The binder covered a surface of a glutaredoxin domain-containing protein that ran from the loop and helix around its cysteine pair, across an exposed loop, to the face of another helix. It lay there on its own second and fourth helices and a loop between them. Structures and outcomes alike were predicted by computer, not measured at the bench.

Target: MQHVKIVVYTTPTCPYCKKAKNYFKQLGLKFKEYDVSKDQKAAERMYKKSGQLGVPVIEIGNQIVVGFDKAKIDRLLGIN

Starting binder: SDKEIEREVERALKRAIRLAKKAKSEEEAFKILLRLSDTMQELVYKAKNPKKIEKIVEKYAGELKKAGKKYGMEKFDMEREVAQLIAALQ

Structure prediction before any mutation:
């Protein structure tokens, strides 16, 4: 059972979104994905939470990670 | 090459400003700026040395901020987004 909720905001052509999703898959972690190019409400939530329009934006619990910042992701997941 | 990427950056910025000026709604403007952010991310990730992209974005930052403010997007800052993207690569 996974203890932390993970959300990834993406677009279909975003290469670092793909890298982020693959990293979570490699770790065996489940995540919810929102395609902000098709989901206007998800794009607005992403903007409200992060202050930016660029993907990926990643939620780990209550924390926001802008971009595929592996060091920050690892810290928030307790890997480092 | 980085020169080709830099030309693409400038073209994308100019196009987004032109389209945002013609936008008829907050929803349309949001989509235009969202697409710009996606394009900037792609170009920053392709560049071998993306620091010049920051300088190019700086030239258009005022117009982009005006476009965002017009539609209630006061937090939008393309310079900050590009700086954050570059920092994440390091």
């Amino acid at each position: 059972m996974q203890h932390v909720k993970i959300v990834v905001y993406t677009t279909p052509t975003c290469p670092y979104c793909k890298k982020a999703k693959n990293y979570f898959k490699q770790l065996g972690l489940k995540f919810k994905e929102y395609d902000v190019s098709k989901d206007q409400k998800a794009a607005e939530r992403m903007y409200k939470k992060s202050g930016q329009l660029g993907v990926p934006v990643i939620e780990i619990g209550n924390q926001i990670v802008v971009g595929f910042d592996k060091a920050k992701i690892d810290r928030l997941l307790g890997i480092n | 090459s980085d020169k080709e990427i830099e030309r693409e950056v400038e073209r994308a910025l100019k196009r987004a400003i032109r389209l945002a000026k013609k936008a008829k709604s907050e929803e349309e403007a949001f989509k235009i700026l969202l697409r710009l952010s996606d394009t900037m991310q792609e170009l920053v990730y392709k560049a071998k040395n993306p620091k010049k992209i920051e300088k190019i974005v700086e030239k258009y930052a005022g117009e982009l901020k005006k476009a965002g403010k017009k539609y209630g997007m006061e937090k939008f800052d393309m310079e900050r987004e590009v700086a954050q993207l570059i920092a994440a690569l390091q």

Every change was made in the binder, and each mutant was compared with the best design up to that point, the reference. At the outset, the binder's second helix met the target from P15 and Y16 across to Y47 and L53. Its loop lay against target Y47, and its fourth helix followed the target loop from G51 to G54.

The first mutant combined Y45E, M73R, E74I and K75Q. Y45 had rested on target P15 and Y16, M73 on Y47 and L53, and K75 on Y47 and G51, while E74 only grazed Y47. Predicted binding was greatly diminished. The binder could not be placed reliably, perhaps because charged side chains had replaced an aromatic ring and a methionine on largely nonpolar patches.

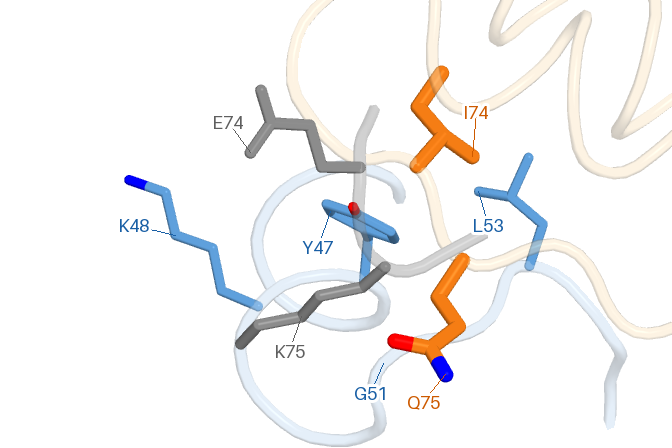
K75Q and E74I near target Y47, K48, G51 and L53, with old side chains gray, new ones orange and target residues blue. Here and below, any dashes link polar atoms that lie close in one sampled model; some don't hold up in repeat predictions, and the text doesn't count them.

R80P and E81D altered the fourth helix, where R80 hydrogen-bonded to the target backbone at G51, and E81 to that of L53 and G54. Set against the reference, this mutant came out behind in predicted affinity. No dependable binding position emerged. Proline tends to disrupt helices and aspartate has less reach than glutamate, so either could have undone the hold on the target loop.

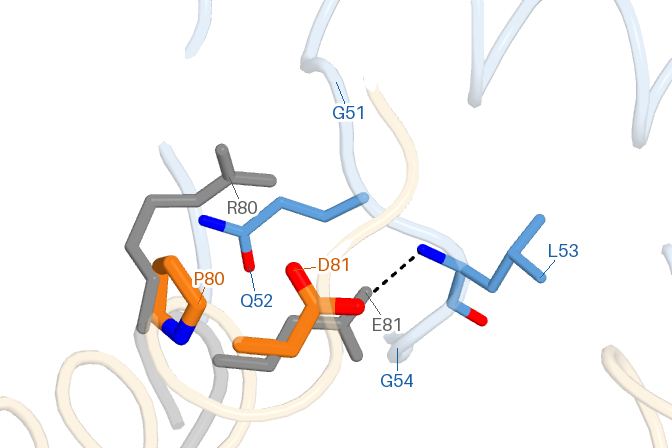
E81D and R80P beside target G51, Q52, L53 and G54.

Next came F30Y, Q41R, E81Y and L89F. F30 nestled among target Q40, A43, E44, Y47 and L53; Q41 and E81 bonded to the backbone of the target loop; and L89 leaned on Y16. Put simply, the changes were predicted to make the binder stick far less tightly. Its placement was uncertain. Every replacement was larger, so crowding was plausible, though no single change could be blamed.

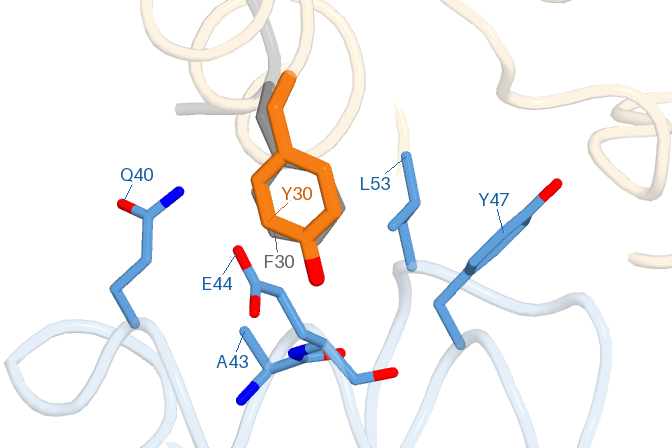
F30Y among target Q40, A43, E44, Y47 and L53.

K75E reversed the charge of a loop residue that touched target Y47 and G51 and bonded to Y47 through its own backbone. The mutant's computed affinity seemed about the same as the reference's, and the change was not kept. The glutamate lost the packing but preserved the hydrogen bond, suggesting that the main chain mattered more here than the charge.

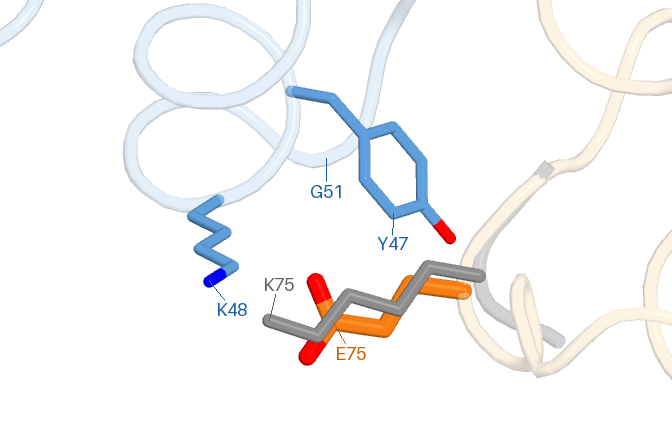
K75E near target Y47, K48 and G51.

A88Q lengthened a residue near the end of the fourth helix that had scarcely reached target F68. After this change, the binder was predicted to bind more tightly, and the mutant became the reference. Q88 lay against target Y16, bonding to it through its own backbone, and also hydrogen-bonded to the backbone of F68. Binder S37 gained a bond to the target backbone at G54. The longer side chain probably bridged a gap that alanine had left open.

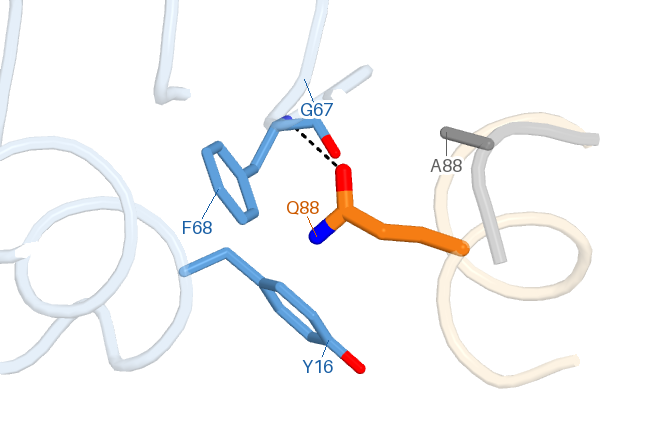
A88Q beside target Y16, G67 and F68.

L34W and Q41W put tryptophans into the second helix, where L34 had touched target A43 and L53, and Q41 had bonded to the backbone of V55. The modelled complex was much less stable. W34 met target V36, S37 and L53, and W41 met Q52, G54 and V55 without the hydrogen bond. Binder Q88 also lost hold of target Y16, as though the bulky rings had shifted the whole binder.

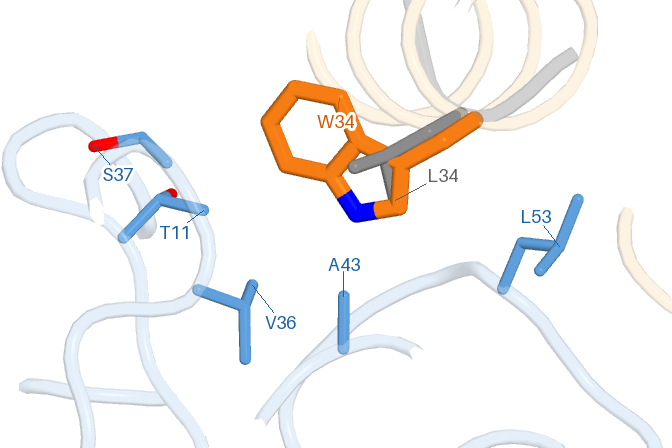
L34W among target T11, V36, S37, A43 and L53.

L34V, D38I, E81N and Q84L were examined together. L34 and E81 flanked target L53, while D38 just brushed T11, and Q84 brushed Q52 and V66. Predicted binding fell sharply. I38 settled against target T11 and S37, but V34 no longer reached A43, and N81 bonded to Q52 instead of the loop backbone. Binder R80 lost its bond to target G51 too. The loosened grip on that backbone probably outweighed the new packing.

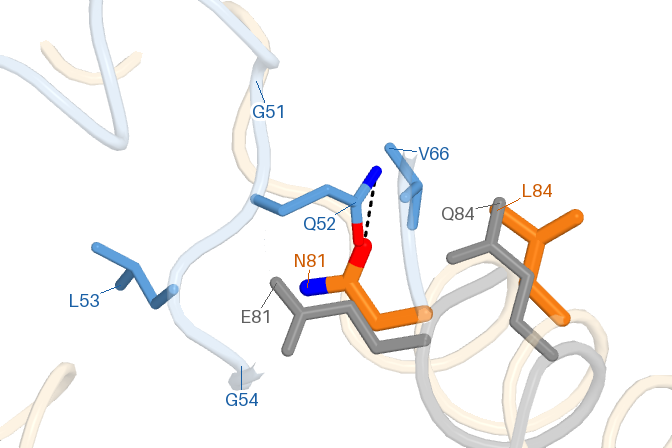
E81N and Q84L near target G51, Q52, L53, G54 and V66.

Another mutant paired F76Y with E81Q. F76 lay on target L53 and bonded through its backbone to Y47, and E81 held the backbone of L53 and G54. In predicted affinity, the pair trailed the reference. Y76 stayed on L53 but lost the Y47 bond, Q81 merely rested against G54, and binder R80 let go of target G51. Glutamine has glutamate's reach without its charge, hinting that this stretch of backbone preferred a carboxylate, a strong acceptor for backbone NH groups.

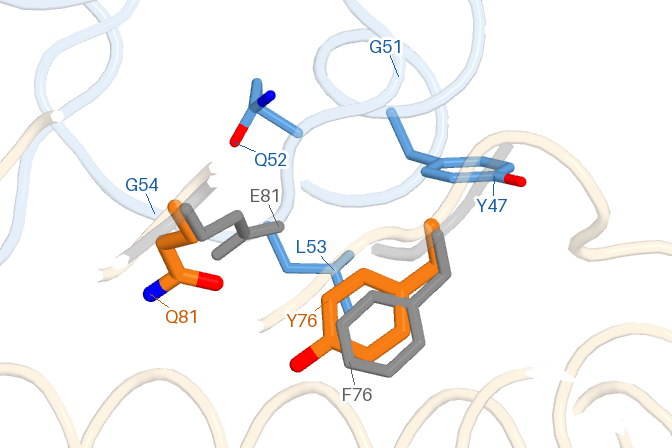
E81Q and F76Y beside target Y47, G51, Q52, L53 and G54.

E27K, K31R, S37T and Q84N followed. E27 had grazed target Q40 and K31 had rested on it; binder S37 had touched L53 and bonded to G54; and Q84 had skimmed Q52 and V66. In short, the set was expected to make the binder stick more tightly, and all four were carried forward. K27 formed a salt bridge with target E44 and a backbone bond to Q40, R31 bonded to Q40, and N84 to Q52. T37 kept only the L53 contact, and binder Q41 lost its bond to V55. Trading a like charge for an opposite one near E44 probably helped, though it was never tested alone.

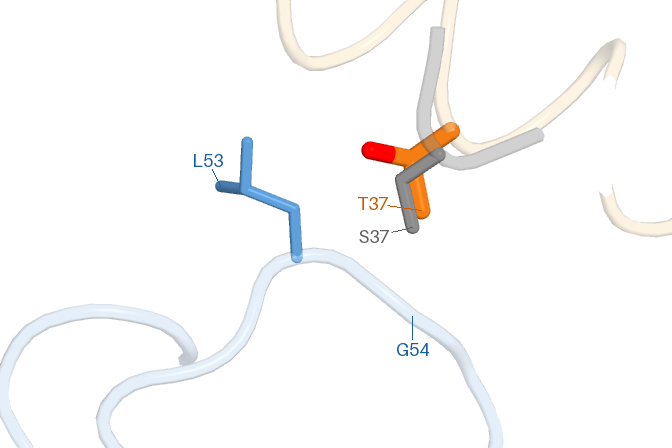
Binder S37T next to target L53 and G54.

F30Y, Y45W, M73F and R80K were then combined. F30 sat between the target's helix and L53, Y45 touched P15, M73 lay on Y47 and L53, and R80 bonded to G51. The modelled affinity appeared lower than the reference's. W45 and F73 still found partners, but Y30 retained only target A43 and L53, and K80 made no lasting contact. Binder K27 and R31 also lost their polar links, possibly because the added hydroxyl at position 30 displaced that end of the helix.

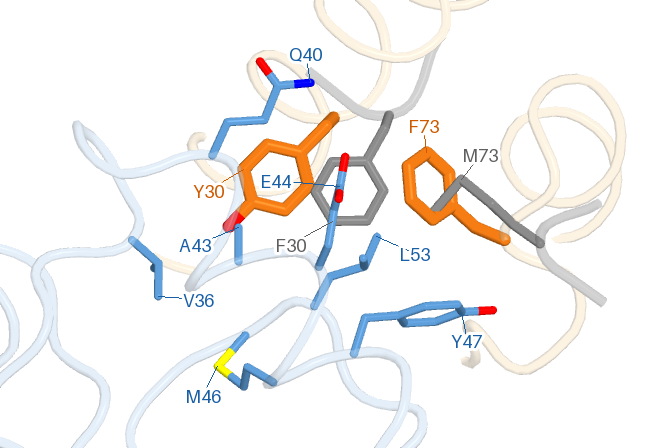
F30Y and M73F among target V36, Q40, A43, E44, M46, Y47 and L53.

F76Y returned alongside Q88L, changing one residue that contacted target Y47 and L53 and another that contacted Y16 and F68. Afterwards, the binder was predicted to bind much as before, and the reference stood. Y76 kept the phenylalanine's contacts. L88 exchanged the glutamine's for packing against target G67, while binder D38 and Q41 gained bonds to target T11 and V55, perhaps in compensation. Tyrosine could thus be tolerated at 76, which pointed to E81Q as the likelier cause of the earlier pair's decline.

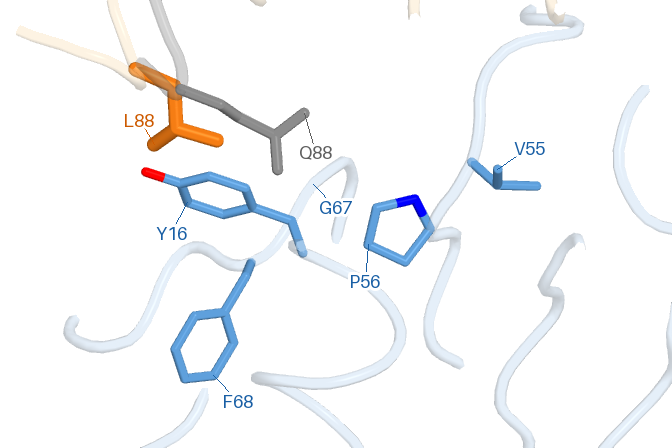
Q88L near target Y16, V55, P56, G67 and F68.

L33F enlarged a residue with only a glancing contact to target L53. The predicted complex was about equally stable, and the leucine stayed. The ring engaged L53 no more closely, and although binder Q41 regained its bond to V55, position 33 seemed too peripheral for this swap to matter.

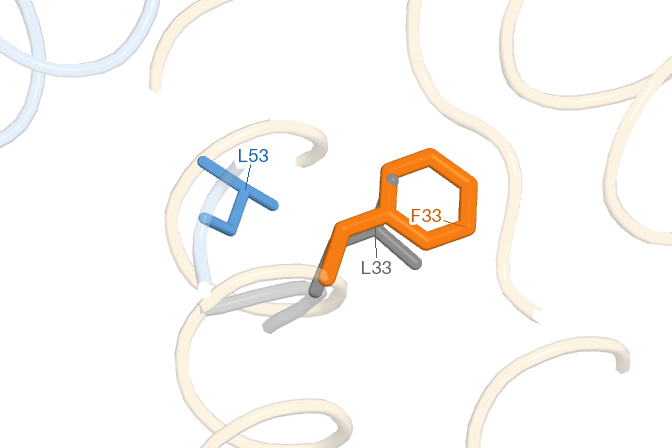
L33F near target L53.

L33W, T37L, D38Y and E81T were examined as a group. L33, T37 and E81 all bordered target L53, and D38 lightly touched T11. Computed binding was severely weakened. L37 stayed on L53 and Y38 reached target S37, but W33 found no consistent partner and T81 made none of the glutamate's hydrogen bonds. Binder K27 also parted from target E44. A shorter residue at 81 and a bulkier second helix may both have contributed.

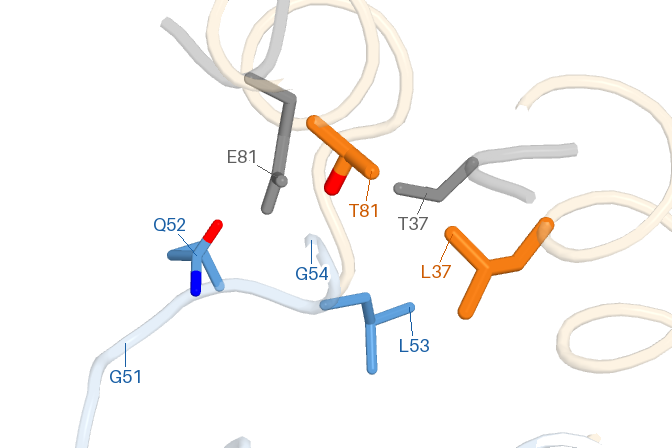
E81T and T37L beside target G51, Q52, L53 and G54.

K75W and E81L replaced charged residues that had contacted target Y47 and G51, and Q52 through G54, respectively. Against the reference, the mutant fell far behind in predicted affinity. W75 lay on target Y47 and L53, apparently displacing binder M73, which lost both. L81, whose side chain cannot hydrogen-bond, had no sustained contact with the target.

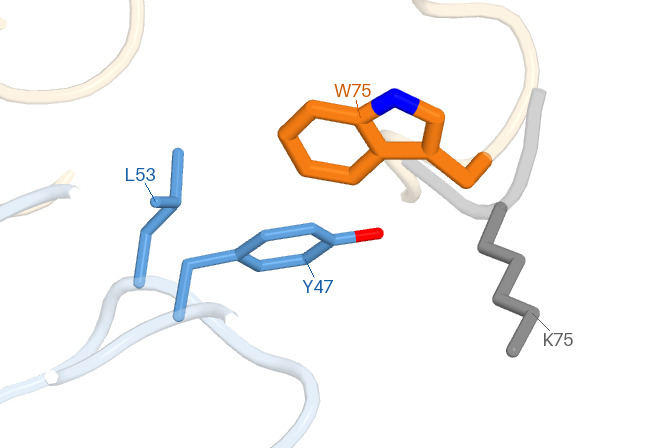
K75W by target Y47 and L53, with the old binder superimposed on the new pose.

L33E, E74A, F76Y and E81G came next. L33 and E74 had skirted target L53 and Y47, F76 had engaged both, and E81 had held the loop backbone. Simply put, the binder was predicted to stick much more weakly. E33 touched L53, but A74 and G81 fell out of contact, Y76 moved to target Q52, and binder K27 lost its salt bridge. Glycine at 81 removed the carboxylate and may also have loosened the helix.

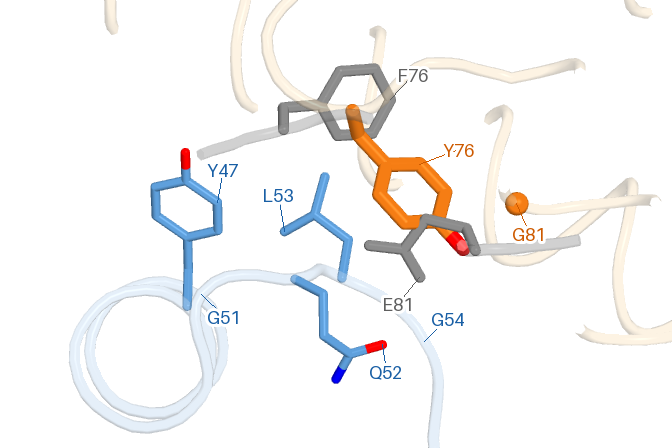
F76Y and E81G near target Y47, G51, Q52, L53 and G54.

T37V and D38L changed neighbors that had rested on target L53 and grazed T11, respectively. The mutant's predicted affinity appeared higher, and it became the reference. V37 kept the L53 contact, L38 fitted against target T11 and S37, and binder Q41 again bonded to V55, although R31 no longer lay against target Q40. Nonpolar side chains probably cost less to bury here. Isoleucine at 38 had made the same contacts in a mutant that fared poorly, but that one had also lost E81.

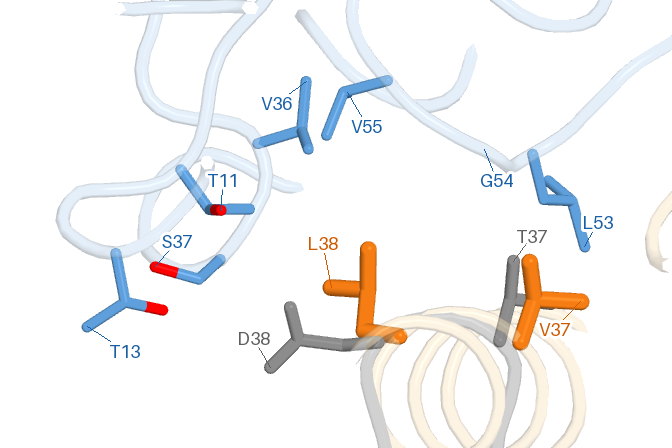
D38L and T37V among target T11, T13, V36, S37, L53, G54 and V55.

L89A trimmed a side chain that leaned on target Y16. With this change, the binder was expected to bind about as before, and the reference was retained. Alanine hardly reached Y16, so the leucine probably added little, perhaps because binder Q88 already engaged that ring.

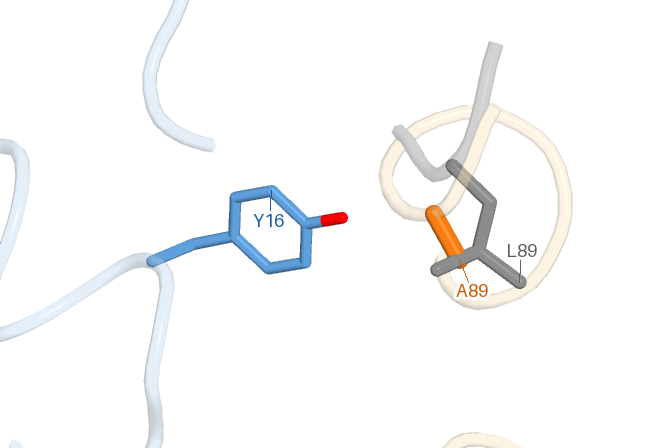
L89A beside target Y16.

Q41I and E81R replaced residues that bonded to the target backbone, Q41 at V55 and E81 at L53 and G54. The complex was predicted to be far less stable, and the changes were dropped. The binder had no trustworthy placement. Isoleucine's side chain cannot hydrogen-bond, and arginine offers donors where glutamate offered acceptors, so both were likely poor matches for this loop.

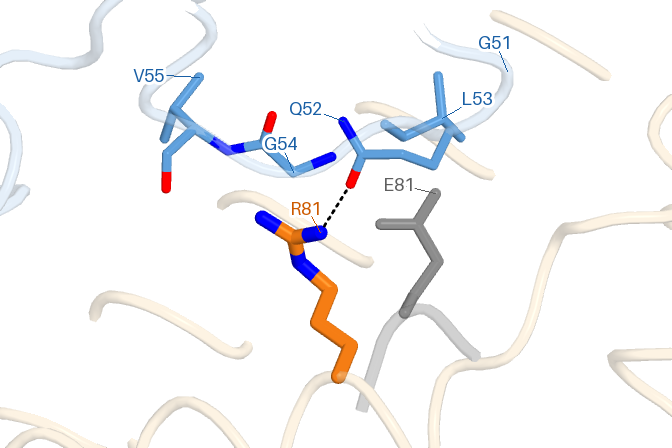
E81R beside target G51, Q52, L53, G54 and V55.

The best design was the reference that emerged from T37V and D38L, which also carried E27K, K31R, Q84N and A88Q. It was predicted to bind far better than the starting binder, with a confidently modelled interface.

Final binder: SDKEIEREVERALKRAIRLAKKAKSEKEAFRILLRLVLTMQELVYKAKNPKKIEKIVEKYAGELKKAGKKYGMEKFDMEREVANLIAQLQ

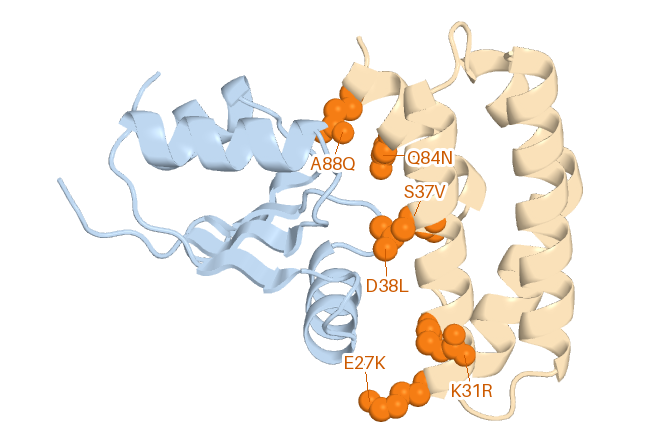
The final complex, with the target pale blue, the binder pale orange and side chains that differ from the start as orange spheres.

The predictions favored a binder that surrounded target L53 with nonpolar side chains while satisfying the exposed backbone beside it. Binder F30, L34, V37, M73 and F76 supplied the nonpolar surface, and the binder loop's main chain held target Y47. E81 bonded to the target backbone, flanked by R80 and Q41. Every mutant that replaced E81 fared worse, although each carried other changes too.

Around that core, the predictions favored lysine at 27 opposite target E44, leucine at 38 against T11 and S37, and polar residues at 31 and 84 near Q40 and Q52, all gained in combination. Glutamine at 88 was the only change to help on its own, though leucine served about as well alongside F76Y. L33F, K75E and L89A made little difference. The predictions argued against giving up the carboxylate at 81, replacing R80 or Q41, putting tyrosine at 30, or forcing tryptophans into the middle of the interface.